Biochemist: The target is a DUF4189 domain-containing protein from Pseudomonadota, possibly just one domain of it: MIKKSFVFTALVFATCLVPPPATAEEETGLAAIHDQRREGNRICMSSHFHYGSSSGHKTRKEAEIAAIRDWAGFTAWEYGLPWGSYRLAASKSMNCSQSGATWGCQVEARPCKPITRKKG

The starting antibody Fv, numbered sequentially along each chain, is: VH: EVQLVESGGSVVQPGRALRLSCAASGITFSIYSFYWVRQAPGKGLEWLGYIMGSGNRKYYADSVKGRFTISRDNSKNTLYLQMNSLRIEDTAVYYCAKFDLFFLLDDDDMDVWGQGTTVTVSS VL: QSVLTQPRSVSGSPGQSVTISCTGTSSDVGGYSSISWYQQHPGKAPKFMIYDNSKRLSGVPDRFSGSKSGNTASLIISGLQAEDEADYYCSSWKGGKPDVFGGGTQLTVL

In silico complex, binder last:
């Protein structure tokens, strides 16, 4: 069953890239419905973004970490653990704001996964 | 340094409800995700559900979906499991655990489990 | 629906190596599924040992290693010590949720 995903189309720099060929790996879940391309040692969603958010945190740093964890957890849930690394994500953007005494952040990034399979 | 303590386990009749609590200390609770796992007597482990730091994203095992609800109160550093329509097969030790594999796996990956709280469903 | 099969028990002598297998379907173990391993001593909560098939958590001795080949994941314990006597569980992580734990393997150190 394909999970219903909220696809937020964020304003991003337009890219005039030729659509990459679909990955040949048997990805389960929703990852396979999006165009993917090789970016260095990663396979990345070529134009699809995931989003994370946080609110009500006492410090900006806590809000940033919470938003990143929200992004990573959703991405891993939707596409599987290899995709959930924020460190490997592409086109990262984060915006934070303070409301009263608390902080919130919004993060967006294109999910990526490693392409190198480990041989012991 | 990080501690999780479950409470609220008791003996209850089938069809009743019970709420478990998991009190956290030694962490900035609001940024971490948590999950519930149970272990029936003499049996293996079963994942029940997962909740992210904001509480906005929750996921449940099919065996408990619709009957169990996970929630959190970040101001009290407390995670909850509301169990409705309890059945004899829900008899188990219930654990809460911090789960953090998605973000910082190599330098902030300490696995933390509570000691467990026992729920017995019998007539 | 996914059942991860582990041997009921394994044994070894101090200093030897043992392997605990975890076998399932291609969707539960093969492919991009991530396998985790847990250790549980009697009366204690489980301890998370290995994630993403082969990565050790901080503080886990390097004599514990994990691997995956085909539809079988393996936990290898080298240089076996008495304190390694415990139950070991594999779990499959697919799509961001753990789907199932294996039934557990009792390791006895002779």
């Amino acid at each position: 069953m394909i999970k219903k995903s909220f696809v937020f189309t964020a304003l991003v720099f337009a890219t005039c890239l030729v659509p990459p060929p679909a990955t040949a790996e048997e990805e389960t879940g929703l990852a396979a419905i999006h165009d993917q391309r090789r970016e260095g040692n990663r396979i990345c969603m070529s134009s699809h973004f995931h989003y994370g958010s946080s609110s009500g945190h006492k410090t900006r740093k806590e809000a940033e970490i919470a938003a990143i964890r929200d992004w990573a957890g959703f991405t891993a849930w939707e596409y599987g653990l290899p995709w959930g690394s924020y460190r490997l994500a592409a086109s990262k953007s984060m915006n934070c704001s303070q409301s009263g005494a608390t902080w919130g952040c919004q993060v967006e990034a294109r999910p990526c996964k490693p392409i190198t399979r480990k041989k012991g | 340094e990080v501690q999780l303590v479950e409470s609220g386990g008791s003996v209850v009749q089938p069809g009743r409800a019970l709420r478990l609590s998991c009190a956290a200390s030694g962490i900035t609770f609001s940024i971490y995700s948590f999950y519930w796992v149970r272990q029936a007597p003499g049996k293996g482990l079963e994942w029940l559900g997962y909740i992210m730091g904001s509480g906005n994203r929750k996921y449940y095992a099919d065996s408990v979906k619709g009957r169990f609800t996970i929630s959190r109160d970040n101001s009290k550093n407390t995670l909850y499991l509301q169990m409705n329509s309890l059945r004899i097969e829900d008899t188990a030790v219930y654990y809460c655990a911090k789960f953090d594999l998605f973000f910082l796996l190599d330098d902030d990956d300490m696995d933390v489990w509570g000691q467990g709280t026992t729920v017995t469903v019998s007539s | 629906q996914s059942v991860l099969t582990q041997p009921r028990s394994v044994s070894g002598s101090p200093g030897q190596s043992v392997t605990i297998s975890c076998t399932g379907t291609s969707s539960d173990v093969g492919g991009y599924s991530s396998i985790s391993w847990y250790q549980q001593h009697p009366g204690k909560a489980p301890k998370f040992m290995i994630y993403d098939n082969s990565k050790r958590l901080s503080g886990v001795p390097d004599r514990f290693s994990g691997s995956k080949s085909g539809n079988t994941a393996s936990l290898i314990i080298s240089g076996l010590q008495a304190e390694d006597e415990a139950d070991y569980y594999c779990s499959s992580w697919k799509g961001g949720k753990p789907d199932v734990f294996g039934g557990g393997t009792q390791l006895t150190v002779l």

Where does it sit?

Structural biologist: On a mostly helical surface running from target E62 to R87, bordered by E27, T28 and strand residues such as Y51 and H57. All the structures and outcomes here are computed, not measured.

Biochemist: Is VH S54G + VH R57Y + VH D108Y predicted to bind more tightly or more loosely than the starting baseline?

Structural biologist: More loosely, with no reliable pose. VH R57 in CDR-H2 forms a salt bridge with target D70, hydrogen-bonds to the Y51 backbone and lies against F74. Tyrosine cannot supply that charge. VH S54 only grazes D70 and VH D108 has no steady contact, so I suspect the arginine, though it isn't isolated here.

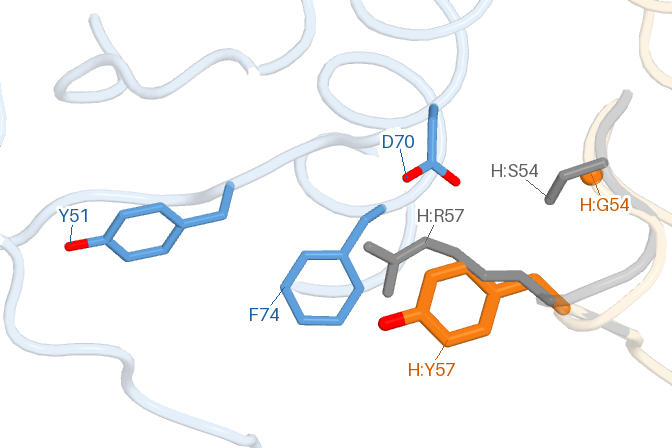
VH R57Y and S54G laid onto the earlier pose, with old side chains gray, new ones orange and target Y51, D70 and F74 blue. In every panel, a dashed line is a polar contact in that particular model; a bond that most other predictions lack is treated as absent in the text.

Biochemist: Does VL Y32K make it a weaker binder?

Structural biologist: Yes, weaker in the prediction, and the Fv cannot be placed confidently. This CDR-L1 tyrosine rests against target T28 and P82, and a flexible, charged lysine probably replaces its flat ring poorly.

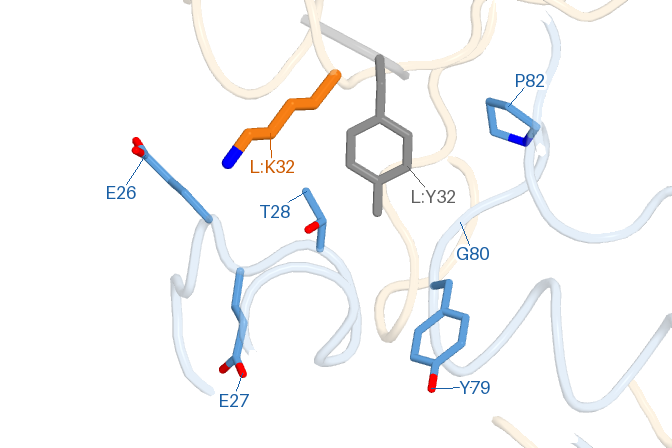
VL Y32K near target E27, T28 and P82.

Biochemist: Does VH Y59F + VL Y32L + VL W93Y weaken the interaction?

Structural biologist: Yes, it is predicted to, and the pose becomes uncertain. In the baseline, VH Y59 meets target W77, VL Y32 meets T28 and P82, and VL W93 meets L81. All three side chains shrink, so lost packing is plausible, but I can't assign it to one.

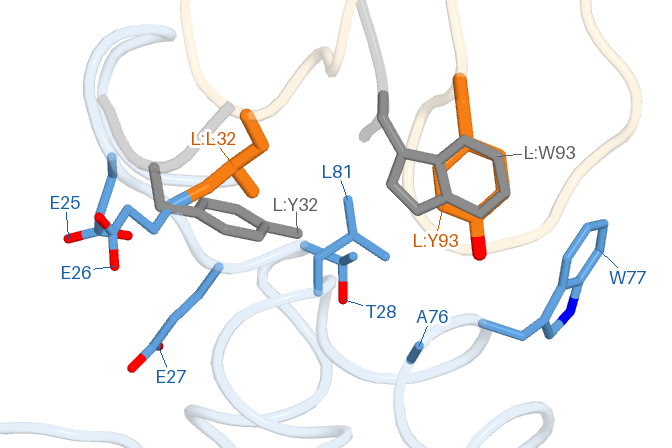
VL Y32L and W93Y near target T28, W77 and L81.

Biochemist: What do you predict for VH F103D + VL K94A + VL K97L?

Structural biologist: Probably weaker engagement, with no dependable placement. VL K97 lies against target W77, VL K94 just brushes T28, and VH F103 has no steady partner. The Fv becomes more negative, perhaps unhelpfully near acidic target residues, but the contacts don't settle the cause.

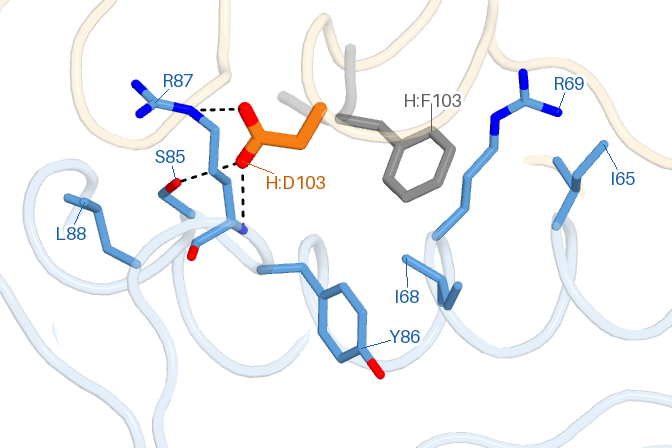
VH F103D near target R69, Y86 and R87.

Biochemist: Is VH R57Q likely to hurt?

Structural biologist: Yes, it likely hurts, and no convincing pose emerges. Glutamine can donate hydrogen bonds, but it is shorter and neutral. This single substitution suggests that arginine's reach and its charge pairing with target D70 matter.

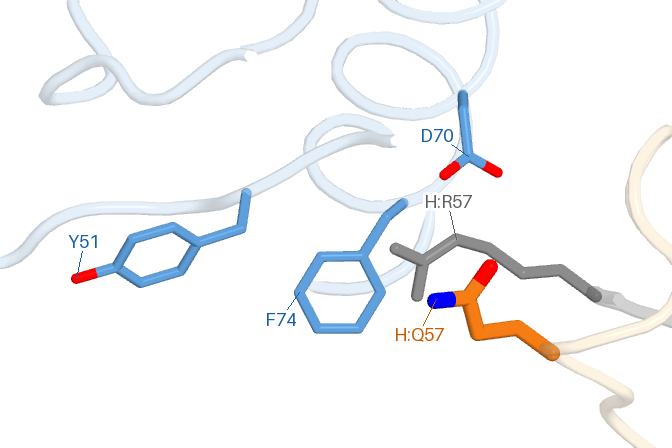
VH R57Q beside target Y51, D70 and F74.

Biochemist: Is VH R57M + VL W93I + VL K97M tighter or looser?

Structural biologist: Looser by prediction, again without a trustworthy pose. Methionine at VH 57 offers a long chain but no salt bridge to target D70. The CDR-L3 substitutions also remove a ring from target L81 and change the neighbour of W77, so the causes are mixed.

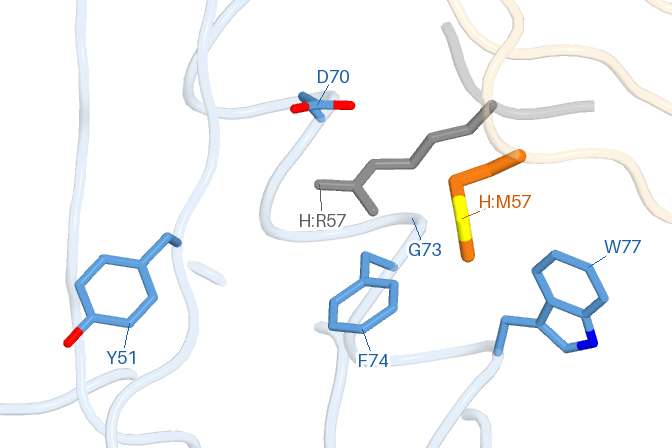
VH R57M beside target Y51, D70 and F74.

Biochemist: Does VH R57S + VH F102V + VL G96R make a weaker binder?

Structural biologist: Yes, we expect so, and its position is unresolved. Besides the arginine, it loses the CDR-H3 phenyl ring that covers target A72, A76 and L81. VL G96 makes a backbone hydrogen bond with target A76, an approach that a bulky side chain might obstruct.

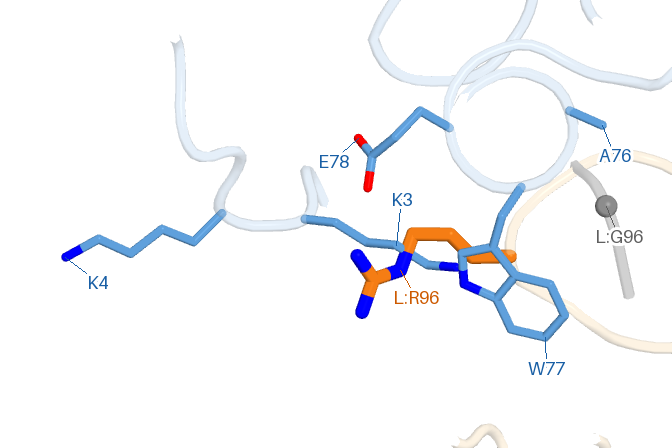
VL G96R laid onto the earlier pose near target A76, W77 and E78.

Biochemist: Does VH Y59W + VL S26Q + VL G95A weaken the interaction?

Structural biologist: No, the modelled interaction tightens, and all three enter the baseline. VH W59 keeps the contact with target W77 using a broader ring. VL G95 only skims target A76, W77, E78 and G80, whereas alanine settles against T28 and Y79. VL 26 has no steady contact either way. Added nonpolar packing is a reasonable explanation, though the credit can't be divided.

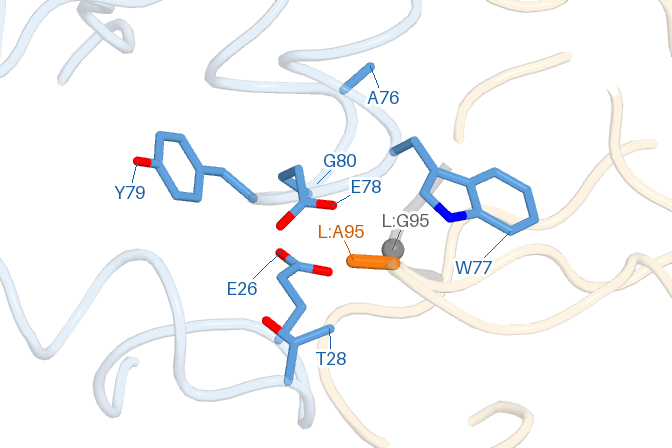
VL G95A near target T28, Y79 and G80.

Biochemist: What should VH W59Y + VH D100S + VL A95S do to engagement?

Structural biologist: Probably weaken it, so the baseline stands. VH Y59 still touches target W77, and VL S95 keeps its packing while adding hydrogen bonds to the target backbone at E78, Y79 and G80. But VH D100 loses its salt bridge with target R69, and the pose shifts, taking VH F102 off G73 and A76. The new hydrogen bonds apparently don't compensate.

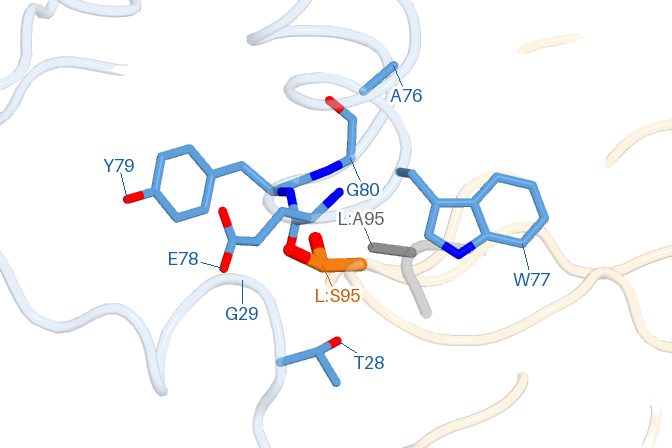
VL A95S near target E78, Y79 and G80.

Biochemist: Would VH G53T + VH D107Y + VL W93F be likely to hurt?

Structural biologist: No, it should help greatly, and this becomes the baseline. Where glycine had no steady contact, VH T53 rests on target A66 and hydrogen-bonds to its backbone, which suits a side chain with both a methyl and a hydroxyl. VL F93 keeps the tryptophan's contacts with target A76, W77, G80 and L81. VH Y107 gives up a salt bridge with target R69, while VH Y50, W59 and L105 gain packing on W77, F74 and L81 respectively. The threonine is an attractive explanation, but isn't tested alone.

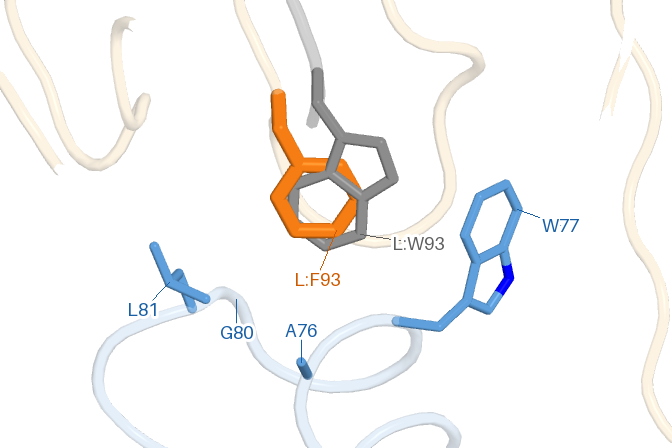
VL W93F against target A76, W77, G80 and L81.

Biochemist: Is VH T53G + VH R57L + VL G96S tighter or looser than that?

Structural biologist: Far looser in the prediction, with a shifted pose. VH 53 lets go of target A66. VH L57 reaches target F74 and W77 but loses the bonds to D70 and Y51. VL S96 touches target A76 but lacks the backbone hydrogen bond that glycine now makes with W77. Nonpolar contact seems a poor trade for these polar anchors.

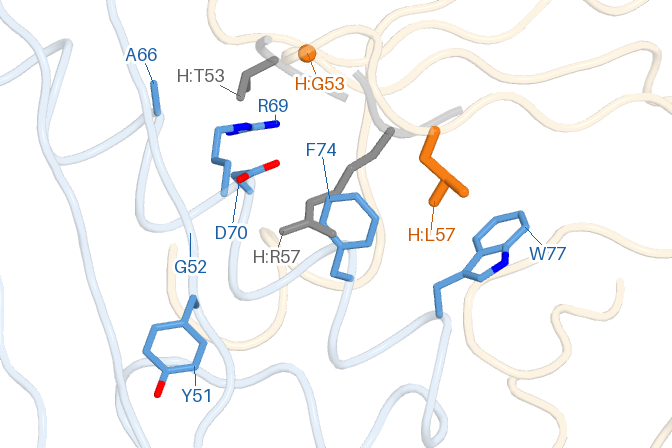
VH R57L and T53G near target Y51, A66, D70 and F74.

Biochemist: Does VH S54N + VL G96M + VL K97W make it a weaker binder?

Structural biologist: Yes, much weaker as computed. Locally little is lost: VL M96 keeps the backbone bond to target W77 and packs against it, while VH 54 and VL 97 remain marginal contacts. However, the pose moves, and VH Y50, W59 and L101 come away from target W77, F74 and L81 respectively. The extra bulk may be displacing the Fv.

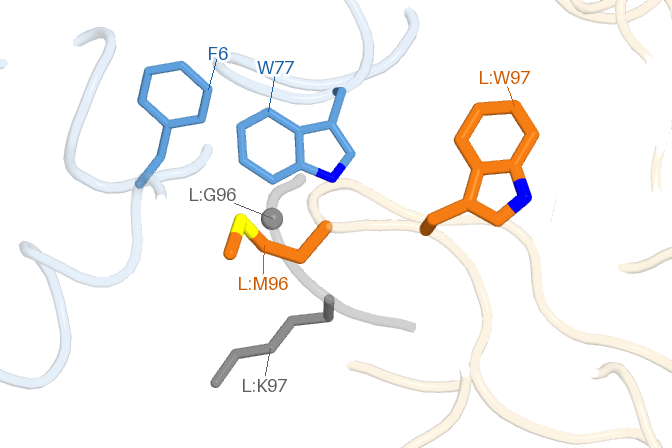
VL G96M and K97W near target W77.

Biochemist: Does VH Y32T + VH S54D + VH L105G weaken the interaction?

Structural biologist: Yes, sharply in the prediction, leaving no credible pose. The variant removes the VH Y32 ring from target R69 and the leucine from L81, G84 and S85. It also puts an aspartate near target D70, where like charges could repel. Any of these might contribute.

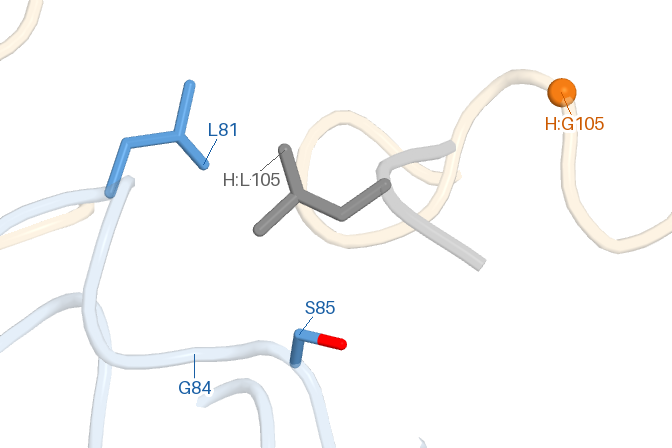
VH L105G laid onto the earlier pose beside target L81, G84 and S85.

Biochemist: What do you expect from VH R57V + VH D100Y + VL G96W?

Structural biologist: Probably much weaker engagement, and the placement is unreliable. Valine cannot pair with target D70, and tryptophan may crowd the backbone contact with W77. VH D100 has no steady target contact in this baseline, so its part is unclear.

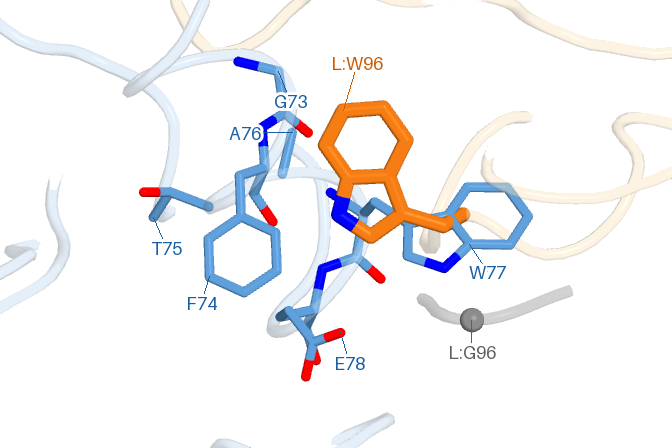
VL G96W laid onto the earlier pose near target A76, W77 and E78.

Biochemist: Is VH R57A likely to hurt?

Structural biologist: Yes, it likely hurts a great deal. Alanine only grazes target D70, and the salt bridge, Y51 hydrogen bond and F74 packing disappear. VH S54 picks up a hydrogen bond to D70, but farther away VH D106 loses one to the target R87 backbone. Like the glutamine variant, this points to the arginine as an anchor.

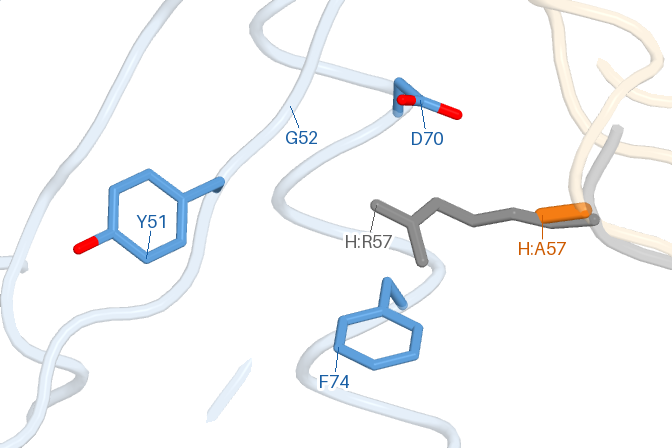
VH R57A beside target Y51, D70 and F74.

Biochemist: Is VH M52L tighter or looser?

Structural biologist: It is predicted to be tighter, and it joins the baseline. Methionine lies against target G73, while leucine covers both G73 and F74. VH R57 also gains a hydrogen bond to the target D70 backbone. The branched side chain may fit better over the helix surface that glycine leaves open.

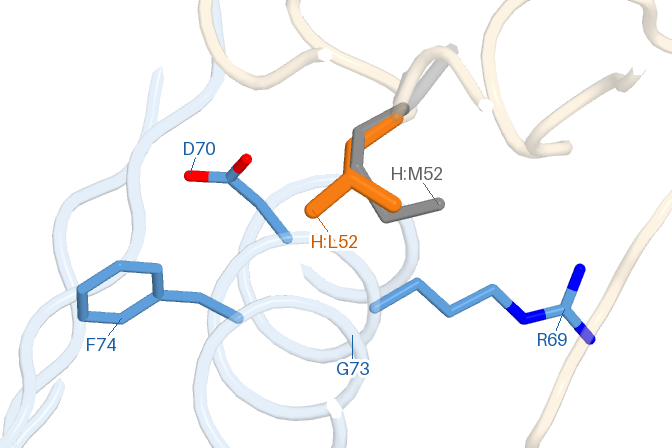
VH M52L beside target D70, G73 and F74.

Biochemist: Which design is best overall?

Structural biologist: That one, with a confidently modelled interface and far better predicted binding than the start. It carries VH M52L + G53T + Y59W + D107Y and VL S26Q + W93F + G95A: VH: EVQLVESGGSVVQPGRALRLSCAASGITFSIYSFYWVRQAPGKGLEWLGYILTSGNRKWYADSVKGRFTISRDNSKNTLYLQMNSLRIEDTAVYYCAKFDLFFLLDYDDMDVWGQGTTVTVSS VL: QSVLTQPRSVSGSPGQSVTISCTGTQSDVGGYSSISWYQQHPGKAPKFMIYDNSKRLSGVPDRFSGSKSGNTASLIISGLQAEDEADYYCSSFKAGKPDVFGGGTQLTVL

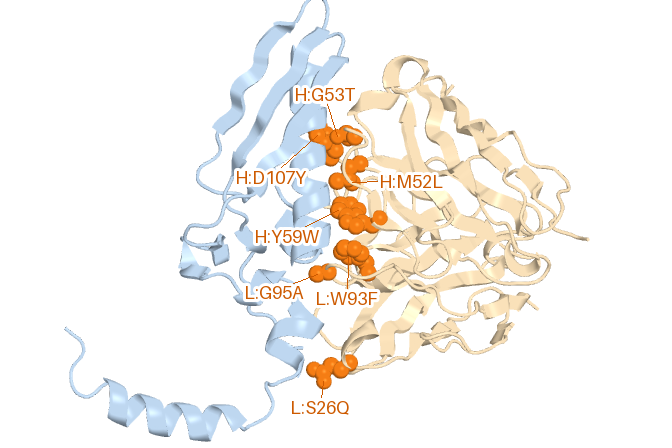
The final complex, with the target pale blue, the binder pale orange and side chains that differ from the start as orange spheres.

Biochemist: So what does this target want from a binder?

Structural biologist: The predictions favor polar anchors around a nonpolar patch. The clearest anchor is arginine at VH 57, engaging target D70, Y51 and F74. In the best design, VH T53 bonds to target A66, VH S54 to D70, and VH D106 pairs with R87.

For the patch, they favor leucine at VH 52 over target G73 and F74, and aromatics at VH 59, VH 102 and VL 93 around F74, A76, W77 and L81. Tyrosine at VL 32 and alanine at VL 95 cover the edge near target T28 and Y79. Of these packing choices, only VH 52 and VL 32 have single-substitution evidence.

They disfavor replacing VH R57 or putting lysine at VL 32. More tentatively, since these come only in combinations, avoid enlarging VL G96, trimming VH F102 or L105, and placing an acid beside target D70.